# Reading a minibinder interface on an acyl-CoA thioesterase

The starting design was a 66-residue helical minibinder, set against an acyl-CoA thioesterase from a Magnetococcales bacterium.

Target: MSIVDPKNIVLKAFVMPPDLNFHGTLFGGAMLAYLDQAGAMVAQKRSKSRVFLVAMNKANFMAPSMLNDSITIYGKVAHVGNTSMTIQLEAWREDPITQEKQLSAEAEATYVSIDSNLKPWPVDR

Starting design: SLSPIEQSLAFFRNWGEYFLSSGADSPNDLRAFRALLRILQAFGDSEQREEAERIYREVLDFLARR

Predicted structure:
């Protein structure tokens, strides 16, 4: 639960109709896109650089997210290499009626900092 | 976040050159470099896989000798 902290909030969104599957729950691909956006934001801030997603590991979907749920994505840097950053990510849903909060998805994403020619360069320069 | 296999191989080449020119070998970088190798092995054609594997071995051999 150490990642669940106001300082680690990266993204907030509502589950919207275009993002639903035919079951009425958030499309898994949409959740992965939110997680990637959040991870890239953390990595860009850490490196002051554009970044390239190399891998998304340990992606788990714990609970469905429903129309009108709010999604809060927490992110923090787990590891920093010379050119790479691994970001720990958790997406938490909140039911708009009960206000119950629940871990909906988690992932670990690795980004490489890149220069204006899209070539890898050091995270710390 | 998904790029064409050819773009992934081009990026892999550039990253390989970075290791060879810098000599830097962070564990996190090498883990990620191997993860990209596995993608190229899974989705590349035989020439792309062979090239990725040659680059990987060259980087590892270089880092081991420095």
């Amino acid at each position: 639960m150490s990642i669940v902290d106001p300082k680690n909030i990266v993204l907030k969104a509502f589950v919207m109709p275009p993002d639903l599957n035919f079951h009425g729950t958030l499309f898994g691909g949409a959740m992965l896109a939110y997680l990637d956006q959040a991870g890239a934001m953390v990595a860009q801030k850490r490196s002051k650089s554009r970044v390239f997603l190399v891998a998304m590991n340990k992606a788990n979907f714990m609970a469905p997210s429903m129309l009108n749920d709010s999604i809060t994505i927490y992110g923090k840097v787990a590891h920093v290499g010379n050119t790479s950053m691994t970001i720990q990510l958790e997406a938490w849903r909140e039911d708009p009626i009960t206000q119950e909060k629940q871990l909906s998805a988690e992932a670990e994403a690795t980004y490489v900092s890149i220069d204006s020619n899209l070539k890898p360069w050091p995270v710390d320069r | 976040s998904l790029s064409p296999i050819e773009q992934s191989l081009a990026f892999f080449r550039n990253w390989g050159e970075y290791f060879l020119s810098s000599g830097a070998d962070s564990p996190n970088d090498l883990r990620a470099f191997r993860a990209l190798l596995r993608i190229l092995q899974a989705f590349g054609d035989s020439e792309q896989r062979e090239e990725a594997e040659r680059i990987y071995r060259e980087v590892l051999d270089f880092l081991a000798r420095r």

All structures and outcomes here are model predictions, and none was checked by experiment.

Binder helix 1 laid Phe11 and Trp15 on a hydrophobic patch formed by the target's Phe52, Val54, Val112, Ile114 and Pro120. The following loop and the start of helix 2 met the target's Gly81–Thr83 turn, where binder Asp29 hydrogen-bonded to the backbone from Asn82 to Ser84 and to the hydroxyls of Thr83 and Ser84. Each trial made one swap in the baseline, the best design up to that point.

## 1. Y18N

With Y18N, the design was far less likely to bind, by the model, and the swap was dropped. In helix 1, Tyr18 had packed against target Asn82 and Thr83 and hydrogen-bonded to Asn82. The variant could not be placed reliably on the target, so its contacts are unknown, but asparagine may be too short to replace the ring.

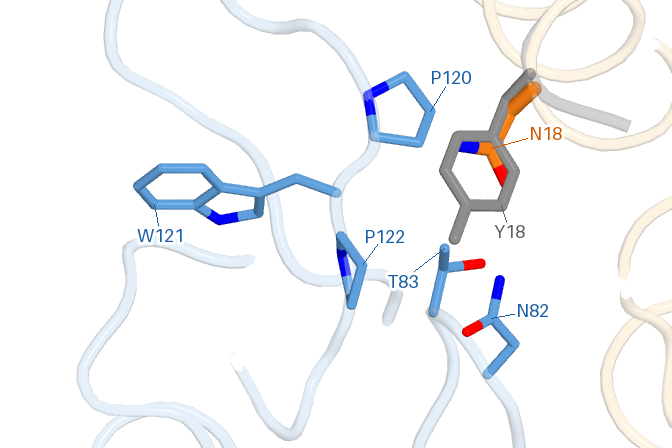
Y18N is shown with the old side chain in gray, the new one in orange, and target residues including Asn82 and Thr83 in blue. In every panel, a dashed line is a polar contact in that particular model; the text goes by what most predictions agree on, which may be fewer bonds.

## 2. N28Q

N28Q left computed binding about level, and the baseline stood. Asn28, in helix 2, had hydrogen-bonded to target Ser84 and Thr86, whereas the longer glutamine rested against target His79. Those hydrogen bonds appeared to be replaceable.

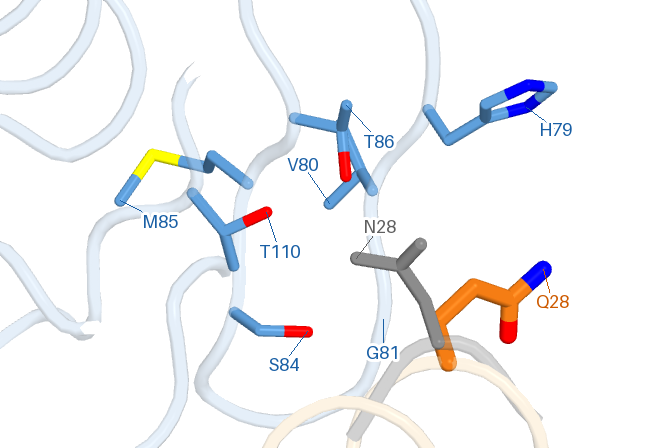
N28Q is shown near target His79, Ser84 and Thr86.

## 3. A24D

The A24D variant was predicted to bind much more tightly and became the baseline. Both alanine and aspartate at this loop position lay against target Asn82, and no new contact explained the gain. A carboxylate can accept hydrogen bonds from an asparagine amide, though none appeared here.

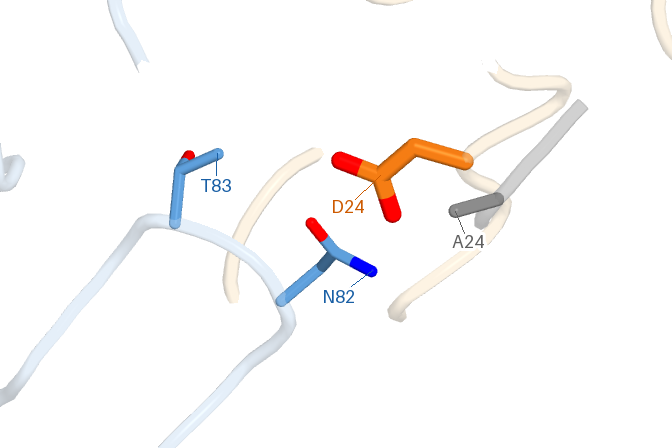
A24D is shown beside target Asn82 and Thr83.

## 4. S26D

Computed binding went up with S26D, which was carried forward. The loop residue touched target Gly81 before and after. Elsewhere, binder Asn14 gained a hydrogen bond to the backbone of target Leu118, while binder Asn28 lost its hydrogen bonds and Tyr18 its packing on target Asn82. Aspartate may have steadied the loop and shifted how the binder sat.

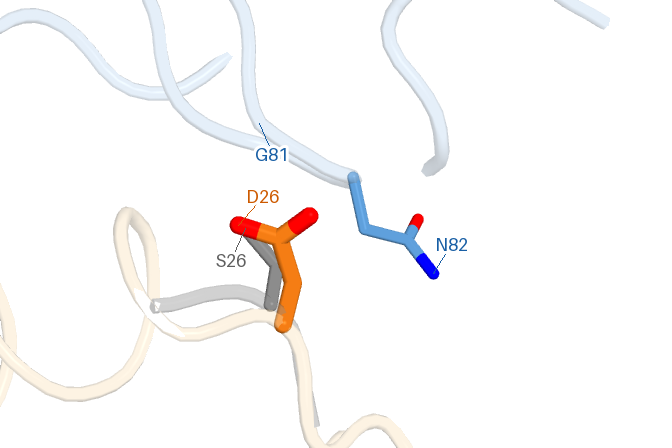
S26D is shown beside target Gly81 and Asn82.

## 5. D24Y

D24Y underperformed in silico, so Asp24 stayed. Tyrosine still lay against target Asn82, and binder Glu17 gained a salt bridge to target Lys119. The decline despite this suggests that the loop position favored a compact carboxylate over a broad ring.

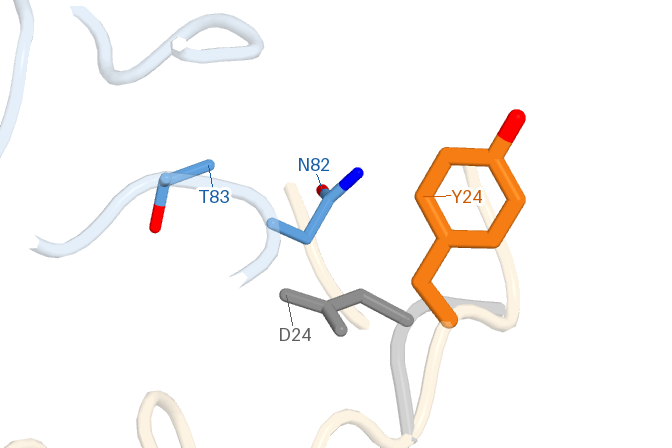
D24Y is shown with target Asn82 and Thr83.

## 6. D26E

The D26E design was expected to be a far weaker binder and was set aside. Glutamate kept the contact with target Gly81 and also reached Asn82, which now hydrogen-bonded to binder Asp24 instead of Tyr18. Since the charge was unchanged, the extra methylene probably put the carboxylate in a poor position beside the turn.

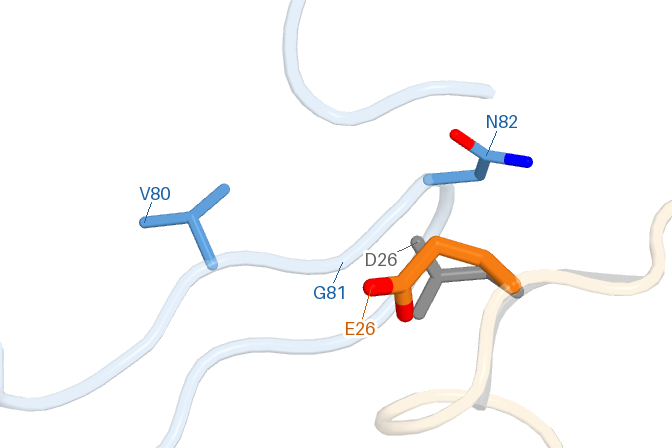
D26E is shown near target Val80, Gly81 and Asn82.

## 7. L60M

L60M performed much like the baseline in silico and was not kept. Neither side chain at this helix 3 position made lasting contact with the target. A salt bridge from binder Glu17 to target Lys119 appeared without evident benefit.

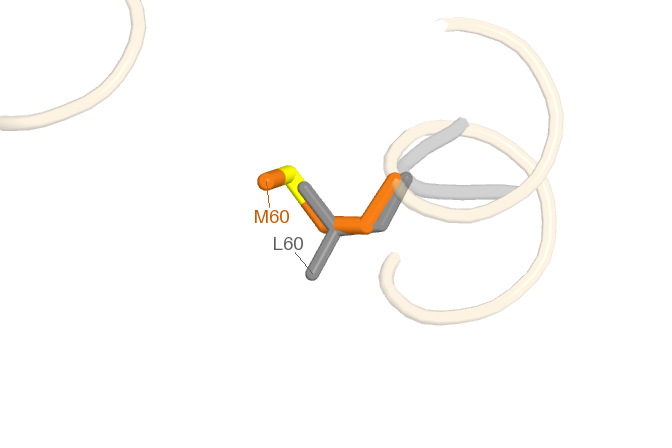
L60M is shown with no target residue close enough to draw.

## 8. W15F

After W15F, the design was about as likely to bind, by the model, and tryptophan stayed. Phenylalanine preserved the helix 1 packing on target Val112 and Pro120, but gave up the Val54 contact and the hydrogen bond to Thr83. The shared aromatic packing seemed to matter more than the indole's hydrogen bond.

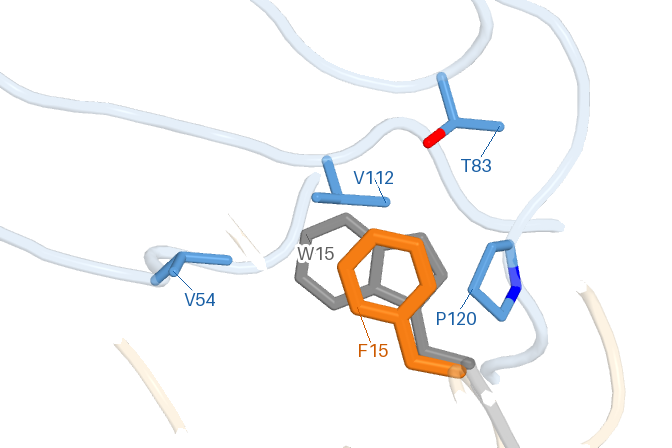
W15F is shown among target Val54, Thr83, Val112 and Pro120.

## 9. Q7Y

Computed binding hardly moved with Q7Y, leaving the baseline in place. Gln7, early in helix 1, had only grazed target Phe52, while tyrosine settled against both Phe52 and Leu118. Covering more of the patch's rim apparently added little.

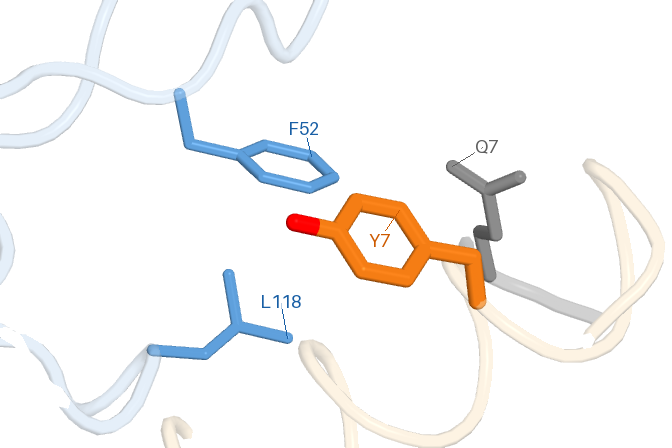
Q7Y is shown near target Phe52 and Leu118.

## 10. F11L

The F11L variant outperformed the baseline in silico and replaced it. Leucine kept the contacts with target Phe52, Val112 and Pro120 and exchanged Ile114 for Leu118. Binder Gln7 now packed on Phe52, Asp24 took over the hydrogen bond to target Asn82 from Tyr18, and Tyr18 lost a contact with Pro120. The smaller, branched side chain may have seated helix 1 more comfortably.

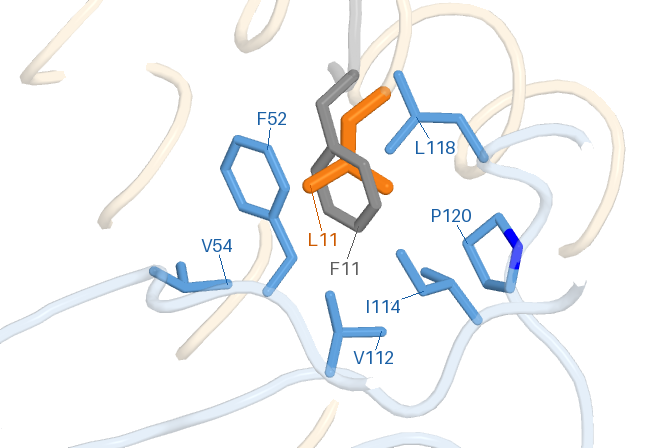
F11L is shown among target Phe52, Val112, Ile114, Leu118 and Pro120.

## 11. N14F

N14F sent computed binding sharply down and was discarded. From helix 1, Asn14 had touched target Lys119 and hydrogen-bonded to the Leu118 backbone. Phenylalanine lay against both residues but could not form that bond, and binder Leu11 lost its contact with Leu118. The ring probably denied the backbone a polar partner and crowded the loop.

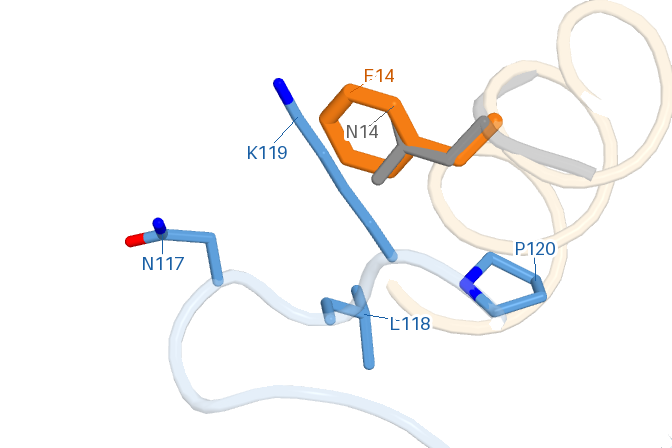
N14F is shown beside the target stretch from Asn117 to Pro120.

## 12. S8M

The S8M design was predicted to bind about as tightly as the baseline and was not adopted. Methionine turned a glancing contact between helix 1 and target Phe52 into real packing. As at position 7, extra bulk on this rim brought no clear return.

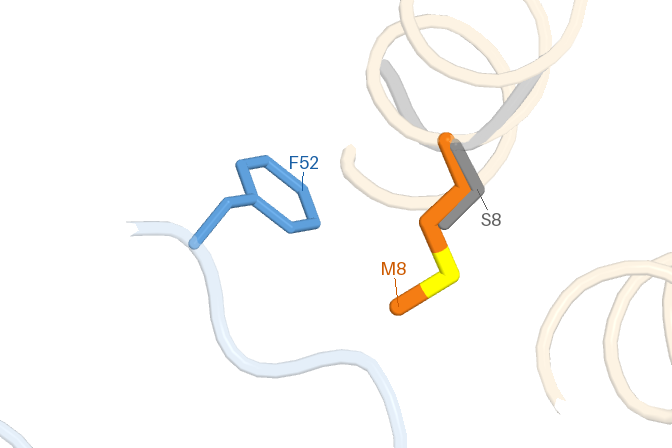
S8M is shown next to target Phe52.

## 13. A10E

A10E made little difference to computed binding, so alanine remained. Ala10, in helix 1, had just brushed target Leu118, and glutamate reached far enough to lie against it. Leucine offers a carboxylate no charged partner, which may explain the flat result.

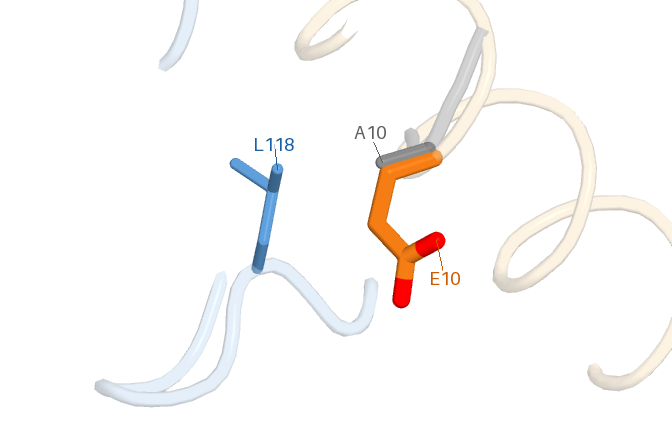
A10E is shown next to target Leu118.

## 14. A32I

With A32I, the design was predicted to bind far more weakly, and the baseline held. Ala32, in helix 2, had sat lightly over target Val54, Ser84 and Thr110. Isoleucine pressed on Val54 and Thr110 and binder Tyr18 gained contacts, but Leu11 came away from target Val112 and Leu118. The bulky side chain may have acted as a wedge.

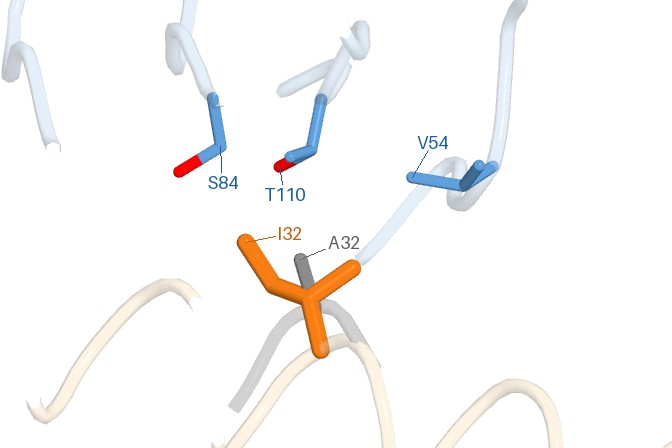
A32I is shown facing target Val54, Ser84 and Thr110.

## 15. A32G

A32G also underperformed in silico, though less severely, and was not kept. Glycine retained only a faint contact with target Val54, on which binder Leu36 now packed. Removing the methyl group probably left a gap and made helix 2 less stable, so alanine looked the best fit of the three.

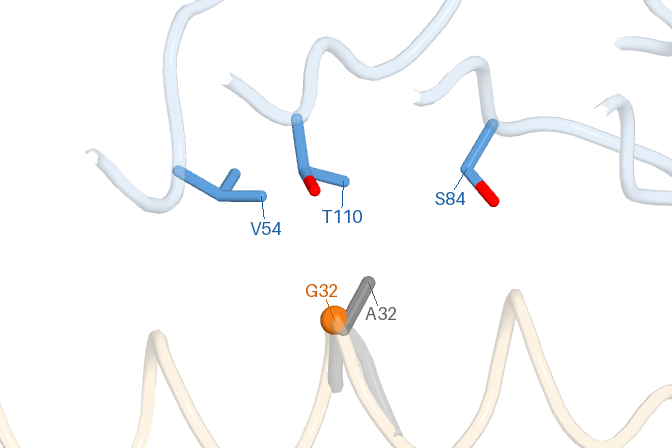
A32G is shown facing target Val54, Ser84 and Thr110.

## 16. N14A

The N14A variant was expected to be a weaker binder, and Asn14 stayed. Alanine still touched target Lys119, but the hydrogen bond to the Leu118 backbone disappeared, as did binder Leu11's contact with Leu118. A small and a large nonpolar replacement had now suffered the same losses, pointing to the amide as the useful feature.

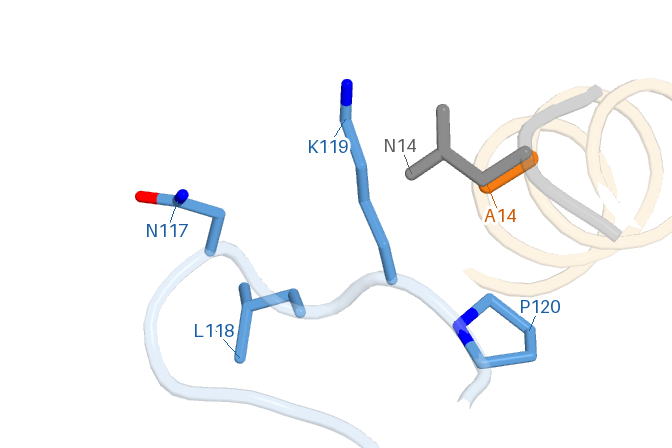
N14A is shown beside target Leu118, Lys119 and Pro120.

## 17. S22T

By the model, S22T left the design no more or less likely to bind, and serine was retained. This position at the end of helix 1 had no persistent target contact with either side chain, consistent with its indifference to an added methyl group.

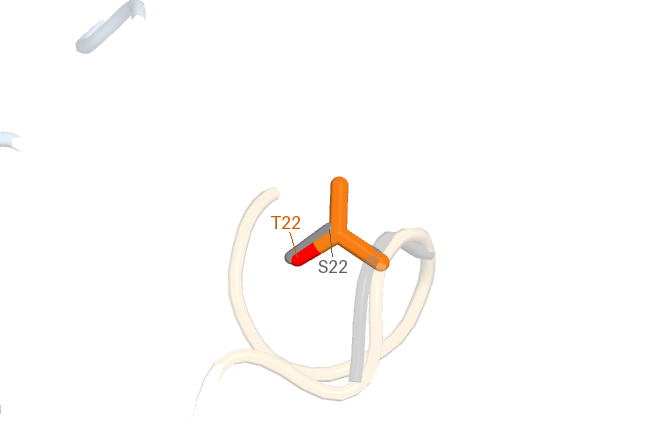
S22T is shown with no target residue near enough to appear.

## 18. D24S

Computed binding fell with D24S, so the baseline was unchanged. By now Asp24 both packed on target Asn82 and hydrogen-bonded to it, whereas the shorter, neutral serine scarcely reached it. Aspartate had fared better than alanine, tyrosine and serine, suggesting that its length and charge suited this site together.

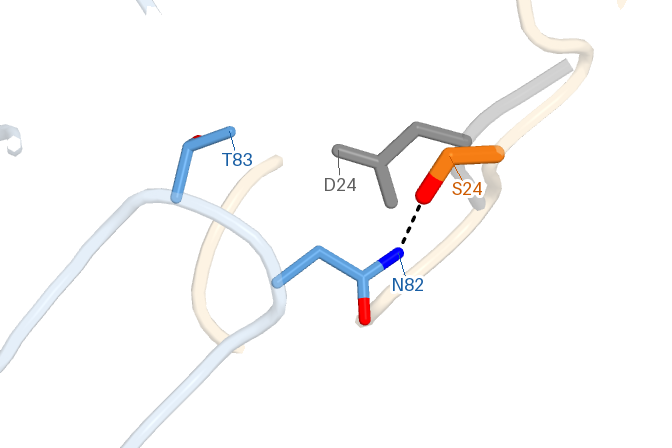
D24S is shown beside target Asn82 and Thr83.

## What the target wants from a binder

The best design came from trial 10 and carried A24D, S26D and F11L. It was predicted to bind far more tightly than the start, with a confidently modelled interface.

Final design: SLSPIEQSLALFRNWGEYFLSSGDDDPNDLRAFRALLRILQAFGDSEQREEAERIYREVLDFLARR

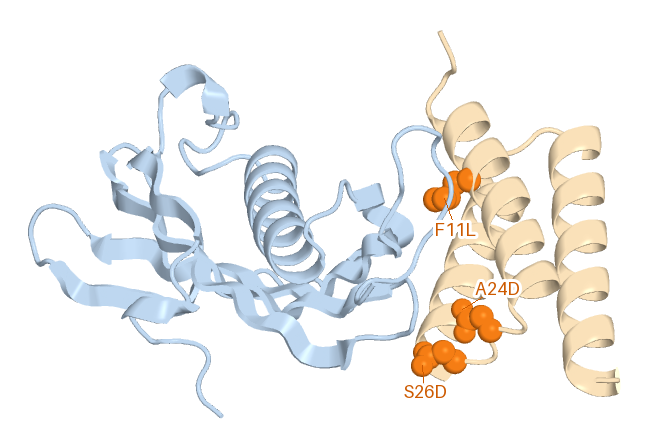
The final complex is shown with the target in pale blue, the binder in pale orange, and side chains that differ from the start as orange spheres.

At the target's Gly81–Thr83 turn, the predictions favored short carboxylates at binder positions 24 and 26, with Tyr18 resting on target Thr83. Binder Asp29 supplied a network of hydrogen bonds there, though it was never swapped and its importance is inferred from contacts alone.

On the hydrophobic patch, they favored leucine over phenylalanine at binder position 11 and accepted either tryptophan or phenylalanine at 15. Alongside, they preferred Asn14, whose amide met the backbone of target Leu118, and a small alanine at binder position 32, facing target Val54.

The model disfavored shortening Tyr18 to asparagine, replacing Asp24 with tyrosine or serine, lengthening Asp26, making position 14 nonpolar, and either enlarging or removing the methyl of Ala32. Added bulk at binder positions 7, 8 and 10 left computed binding about the same. Overall, the predictions favored side chains of the right length and polarity over those that simply touched more of the target.